Side-chain edits in a nanobody against a Shewanella acetyltransferase

The nanobody covered a patch of a GCN5-like N-acetyltransferase from Shewanella that was made mostly of loops, with parts of strands and helices among them. Charged side chains lay alongside leucines and prolines, giving the surface a mixed polar and oily character.

Target sequence: MQLVTPTTEHLKQMMTWFNTQHEVFQWAGPHFRYPYDVATFTEDLALQRLASFALVSDKYELLGFGQYYPRLEKCHLGRIVVNPSWRGKGISKTLVELLNACGLKQLCLQQSSLFVLKDNQAAINSYLKLGFVESTYPESIPIDHCLYMIRAAK

Starting nanobody sequence: DVQLVESGGGLVQAGGSLRLSCAASGFRISLSTMYWGRQAPGKGREWVSGIVVYLGRTAYASSVKGRFTISRDNAKNTLYLQMNNLKPEDTALYYCAREKDNYPGPGTEGSLHWGQGTQVTVSS

Every structure and every shift in binding described here came from computation, not experiment. Residues are numbered sequentially along each chain, without an antibody numbering scheme.

At the start, the nanobody's first binding loop, CDR1, met target Pro70, Glu73 and Leu107. CDR2 lay along the target stretch from Leu47 to Ala51 and reached Tyr69, Pro70 and Leu107, while the target partners of CDR3 included His31, Arg49 and Tyr69. Each mutant was made from the best design so far and compared with it.

The first mutant, p.Gly107Ile in CDR3, was predicted to bind better. Glycine had made no lasting contact, and isoleucine only grazed target Arg49. The neighbors shifted more: binder Tyr103 left target Tyr69 for His31 and gained a backbone hydrogen bond to Arg49, while binder Pro104 withdrew from target Ala46 and Arg49. A branched residue restricts the backbone more than glycine does, so the benefit may have come from reshaping the loop. The edit was carried forward.

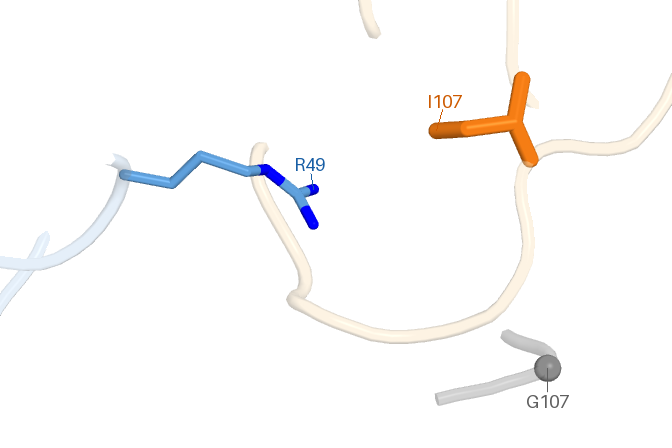
The p.Gly107Ile edit beside target Arg49, with the old binder laid onto the new pose, the old residue in gray, the new in orange and the target in blue. Throughout, dashed lines are the polar contacts of just the one model drawn; the text counts only contacts that most of the models share.

Combining p.Tyr54Asp in CDR2 with p.Gly105Ala in CDR3 greatly reduced predicted binding. Tyrosine had hydrogen-bonded to the backbone of target Arg49 and rested against Tyr69, Pro70 and Leu107; the shorter, charged aspartate kept only Pro70 and Leu107. Alanine firmed up glycine's faint contacts, lying against target His31 and bonding to Arg49 through its backbone. Losing the tyrosine seemed the likelier cause, though the pair could not prove it. Neither edit was kept.

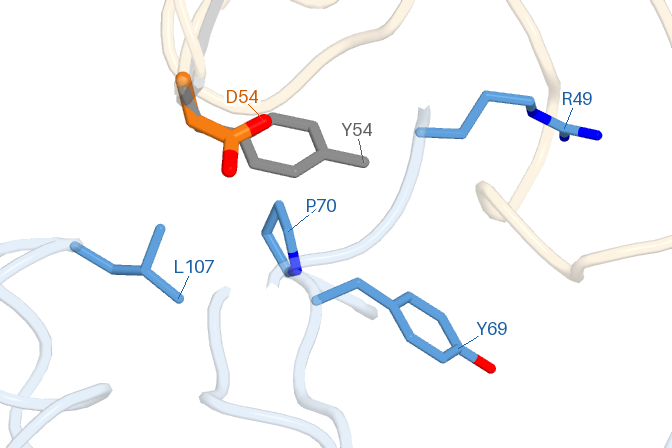
The p.Tyr54Asp edit with target Arg49, Tyr69, Pro70 and Leu107.

With p.Asp101Phe in CDR3, predicted binding was essentially unchanged. Aspartate had lain against target Arg71 and formed a salt bridge with it, whereas phenylalanine leaned on target Glu139. The new contact may have offset the lost charge pair, and Asp101 stayed.

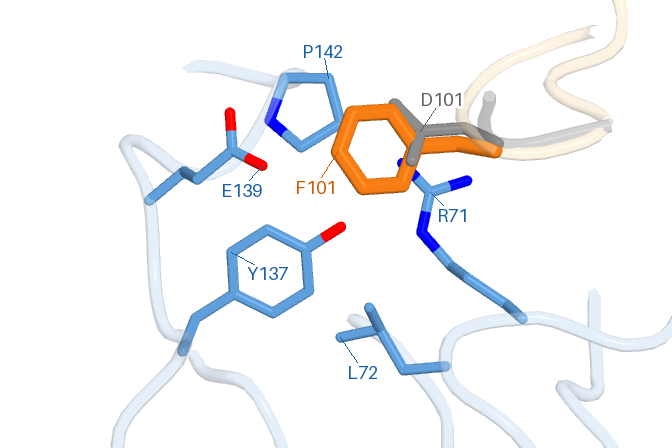
The p.Asp101Phe edit near target Arg71, Tyr137 and Glu139.

The CDR1 edit p.Leu31Phe underperformed in silico and was dropped. Phenylalanine touched the same target residues as leucine: Pro70, Glu73 and Leu109. Elsewhere, binder Pro104 gained a backbone hydrogen bond to target Arg79, but binder Leu55, Arg57 and Tyr103 lost their packing against target Arg49, Gln48 and Arg71, respectively. The larger ring may have nudged the other loops out of place.

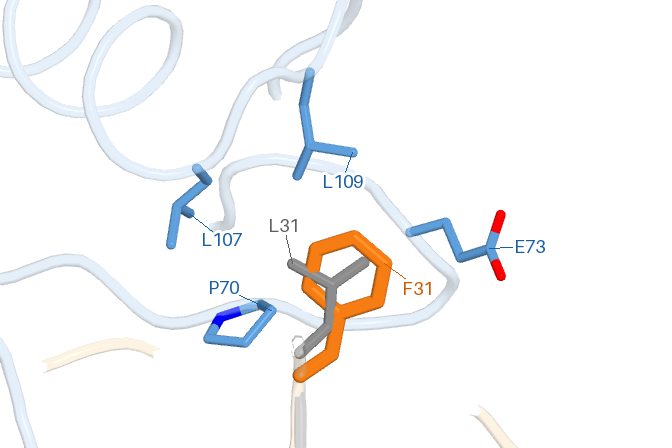
The p.Leu31Phe edit among target Pro70, Glu73, Leu107 and Leu109.

Next, p.Arg57Thr in CDR2 was expected neither to help nor to hurt. Threonine stayed against target Gln48 but lacked arginine's hydrogen bonds to the backbone of Leu47 and Gln48. Binder Tyr54 gained a backbone hydrogen bond to target Gln106, and binder Tyr103 left target Arg71. The arginine's bonds may have been worth little, since water can satisfy the same groups. The edit was not adopted.

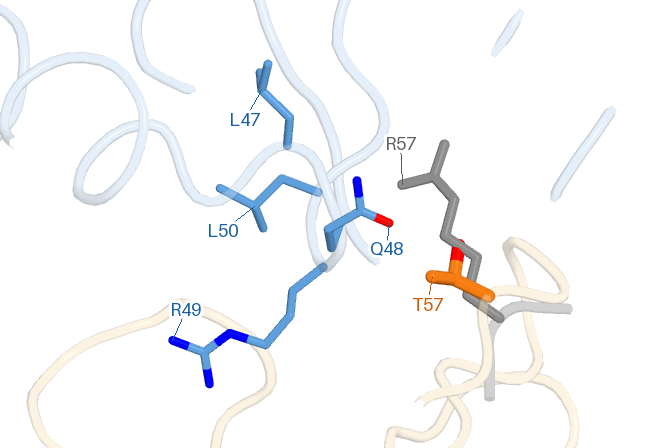
The p.Arg57Thr edit along target Leu47, Gln48, Arg49 and Leu50.

The mutant carrying p.Leu31Asn in CDR1 was predicted to bind worse. Asparagine kept target Pro70 and met Leu107, hydrogen-bonding to its backbone, but gave up Glu73 and Leu109. Binder Tyr54 again bonded to target Gln106, and binder Tyr103 again left Arg71. Together with the phenylalanine result, this suggested that the site preferred a medium-sized aliphatic side chain, and Leu31 was retained.

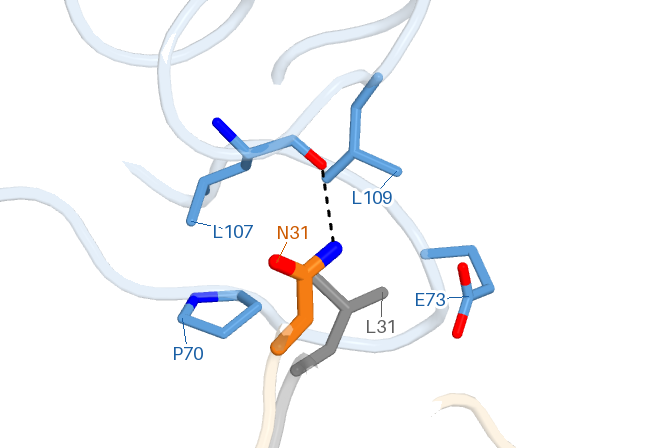
The p.Leu31Asn edit facing target Pro70, Glu73, Leu107 and Leu109.

In CDR3, p.Tyr103Gly improved predicted binding. Tyrosine had pressed against target His31, Arg71 and Ile143, while glycine preserved only the backbone hydrogen bond to Arg49. Binder Leu55 also lost touch with Arg49. These losses did not explain the gain, although glycine can adopt backbone angles that strain other residues and may have relaxed the loop. This mutant became the best design so far.

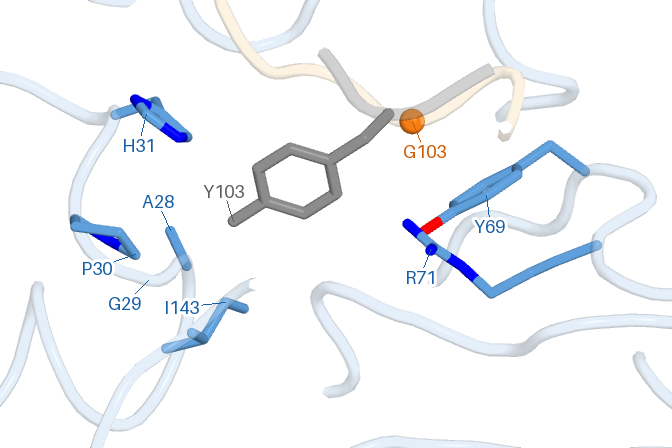
The p.Tyr103Gly edit near target His31, Tyr69, Arg71 and Ile143.

The CDR1 edit p.Arg28Ser left predicted binding about where it was. Arginine's salt bridge with target Glu73 vanished, and serine found no regular partner. Surface charge pairs often barely repay the cost of shedding water, which may have been the case here. Arg28 remained.

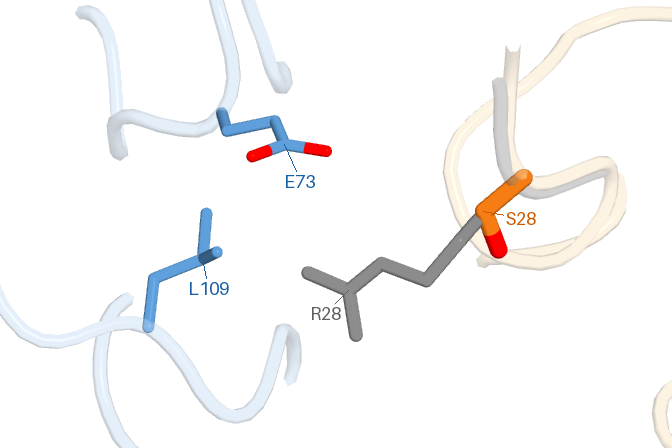
The p.Arg28Ser edit with target Glu73 and Leu109.

With p.Tyr54Arg in CDR2, the nanobody was predicted to bind far worse. Arginine kept the hydrogen bonds to target Arg49 and Gln106 and the contacts with Pro70 and Leu107. However, it lost target Tyr69, as did binder Asn102. Hydrogen bonds thus seemed insufficient here, and a flexible, charged chain was probably a poor substitute for a ring on this largely nonpolar patch. The edit was discarded.

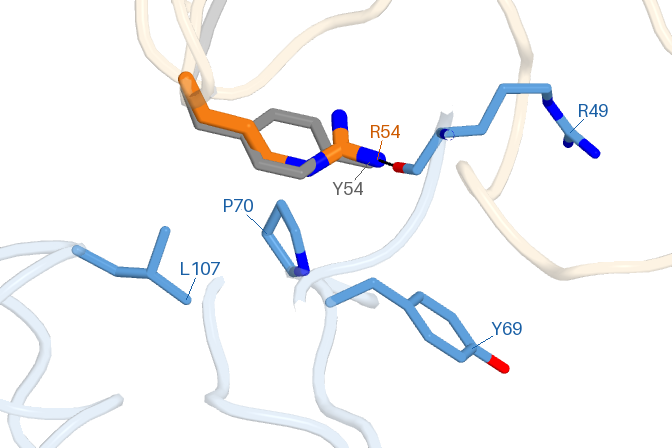
The p.Tyr54Arg edit against target Arg49, Tyr69, Pro70 and Leu107.

A mutant pairing p.Tyr54Asp in CDR2 with p.Gly105Gln in CDR3 underperformed badly in silico. Aspartate held on to target Gln106 and Leu107 but lost Tyr69, Pro70 and the bond to the Arg49 backbone. Glutamine settled against target His31, and binder Leu31 reached target Leu109. Neither edit was isolated or kept, but the result fitted the idea that the tyrosine mattered.

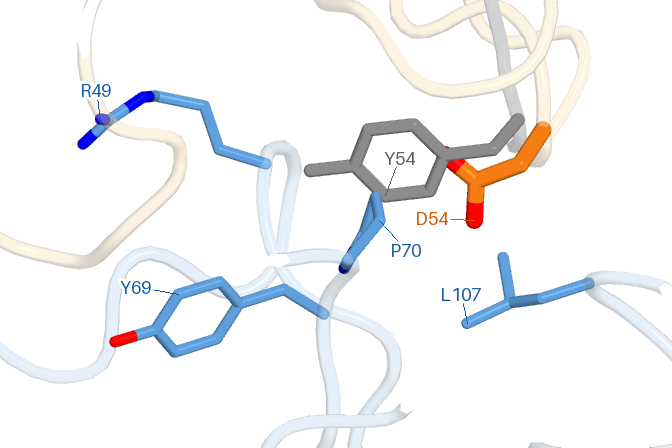
The p.Tyr54Asp edit of this pair, with target Arg49, Tyr69, Pro70 and Leu107.

Together, the CDR3 edits p.Glu99Leu and p.Ser111Thr outperformed the best design so far in silico, and both were carried forward. Leucine replaced glutamate's salt bridge to target Arg49 with packing against the same residue, while position 111 had no stable contact before or after. Binder Tyr54 and Leu55 also closed onto Arg49, and binder Leu31 reached target Leu109, although packing was lost between binder Leu55 and target Leu50 and between binder Asp101 and target Arg71. Arginine has a hydrocarbon stem and flat faces, so enclosing it may have been worth more than pairing its charge. The credit nevertheless belonged to the two edits jointly.

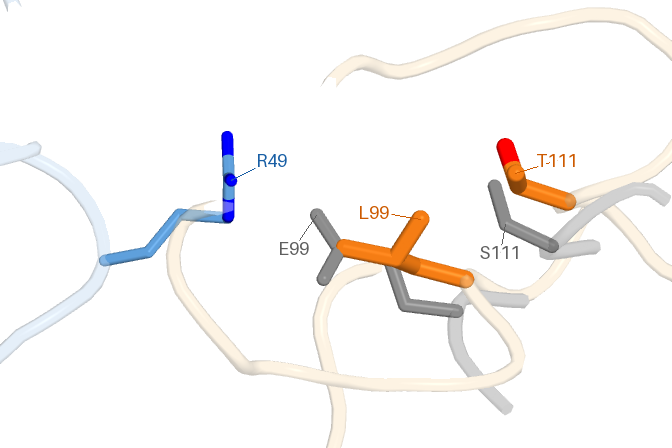
The p.Glu99Leu and p.Ser111Thr edits with target Arg49.

After p.Thr33Ser in CDR1, predicted binding held steady. Both residues merely brushed target Arg49, so threonine's extra methyl group probably did little at the interface. Thr33 was left in place.

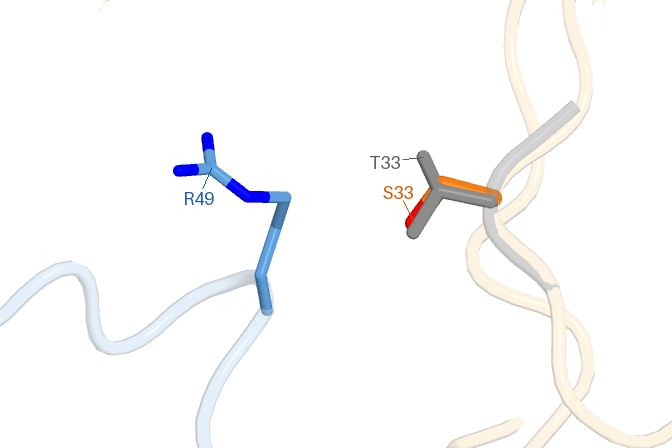
The p.Thr33Ser edit beside target Arg49.

The CDR3 edit p.Gly105Trp made no clear difference in silico and was set aside. Tryptophan kept the backbone hydrogen bond to target Arg49 and spread over His31, Pro142 and Ile143. Covering more surface brought no evident reward, perhaps because holding a bulky ring in place carried its own cost.

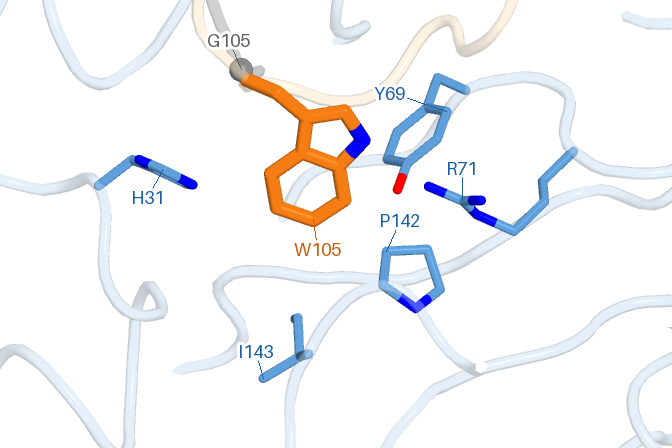
The p.Gly105Trp edit near target His31, Pro142 and Ile143.

At the same position, p.Gly105Asp was predicted to bind about as well as the best design so far. Aspartate touched target His31 and preserved the bond to Arg49. With such different side chains tolerated, the backbone appeared to do the work here, which also pointed to p.Tyr54Asp as the likely burden in the earlier pairs. Gly105 stayed.

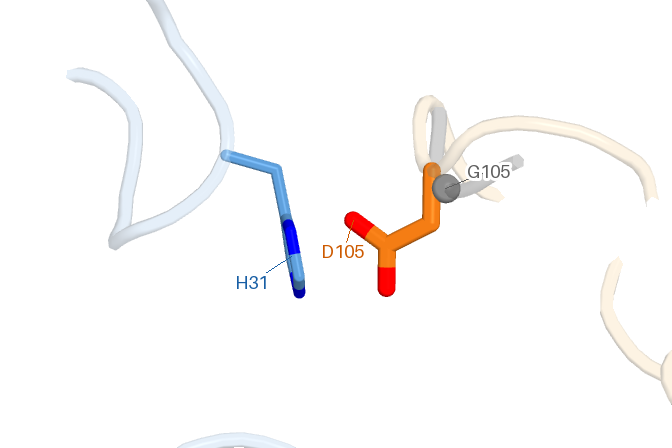
The p.Gly105Asp edit beside target His31.

The combination of p.Tyr54Trp in CDR2 and p.Pro104Glu in CDR3 was expected to hurt binding. Tryptophan kept target Pro70 and Leu107 and added Leu50, Ala51, Tyr68, Tyr69 and a backbone bond to Gln106, but lost both its packing and its hydrogen bond with Arg49. Glutamate gave up target Leu50 and formed a salt bridge with Arg79. Binder Leu55 also left Arg49, and binder Leu31 moved from target Leu109 to Leu107. Uncovering Arg49 or losing proline's rigidity could have been responsible, and neither edit was kept.

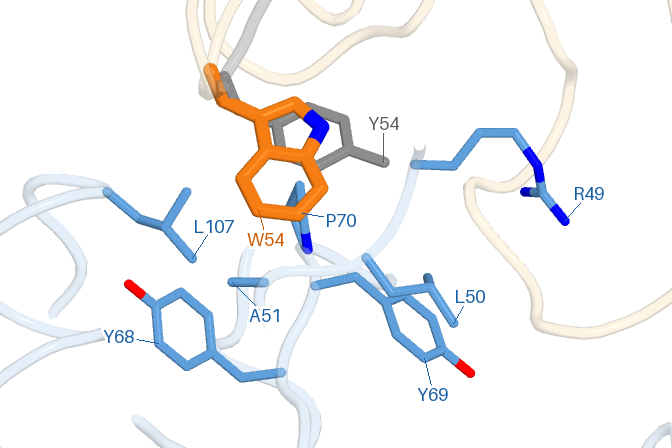
The p.Tyr54Trp edit among target Arg49, Leu50, Ala51, Tyr68, Tyr69, Pro70 and Leu107.

For p.Pro106Arg in CDR3, predicted binding was roughly unchanged. Proline had rested on target His31, whereas arginine made no persistent contact, suggesting that this touch contributed little. The edit was not taken up.

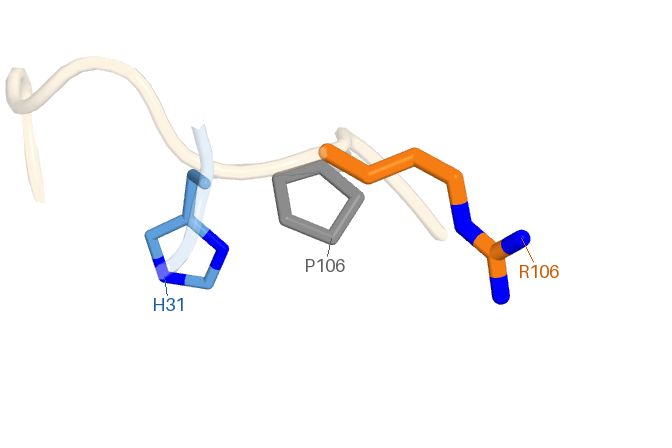
The p.Pro106Arg edit near target His31.

The CDR3 pair p.Pro106Asn and p.Ile107Val performed on a par with the best design so far in silico and was not retained. Asparagine let go of target His31, and valine only skimmed Arg49, against which isoleucine had by now settled. Valine shares isoleucine's branching near the backbone, so the result was compatible with position 107 acting through loop shape.

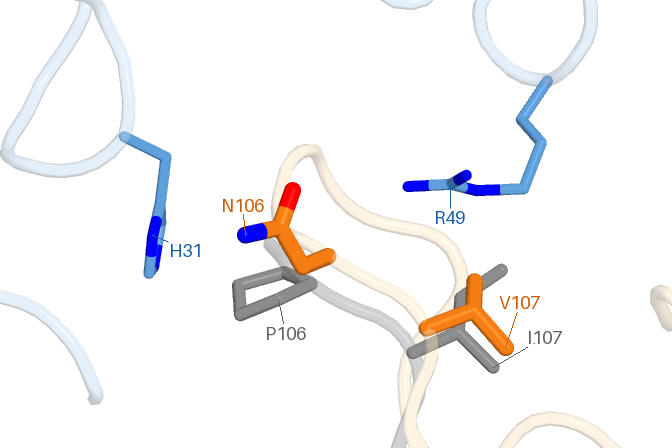
The p.Pro106Asn and p.Ile107Val edits with target His31 and Arg49.

The best design overall carried p.Glu99Leu, p.Tyr103Gly, p.Gly107Ile and p.Ser111Thr, all in CDR3. It was predicted to bind far better than the start, and its interface was modelled with confidence.

Final nanobody sequence: DVQLVESGGGLVQAGGSLRLSCAASGFRISLSTMYWGRQAPGKGREWVSGIVVYLGRTAYASSVKGRFTISRDNAKNTLYLQMNNLKPEDTALYYCARLKDNGPGPITEGTLHWGQGTQVTVSS

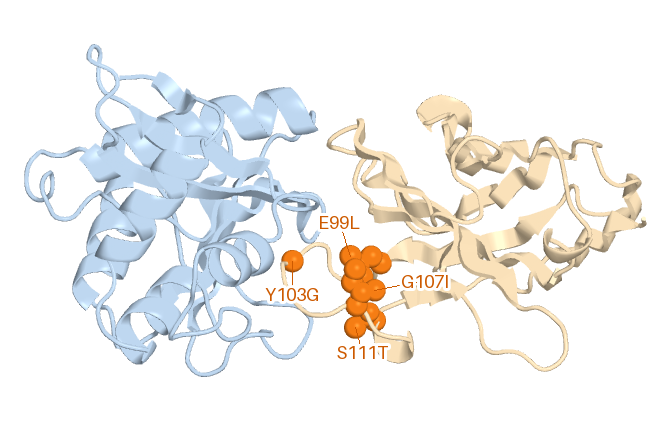
The whole final complex, with the target in pale blue, the binder in pale orange and the side chains that differ from the start as orange spheres.

Taken together, the predictions favored a binder that surrounded target Arg49. Binder Val52, Tyr54, Leu55, Leu99 and Ile107 supplied largely nonpolar packing around it, while the backbones of Gly103 and Gly105 supplied hydrogen bonds. Glycine was preferred to tyrosine at binder position 103 and a branched aliphatic residue to glycine at 107, with Leu99 favored in company with Thr111. On the target patch around Pro70, Leu107 and Leu109, the predictions favored tyrosine at binder position 54 and leucine at 31.

Binder positions 28, 33, 57, 101, 105 and 106 tolerated the replacements tried, so added contacts and salt bridges were poor guides on their own. What the predictions argued against was a bulky aromatic or small polar side chain at position 31 and, most strongly, a charged one in place of Tyr54.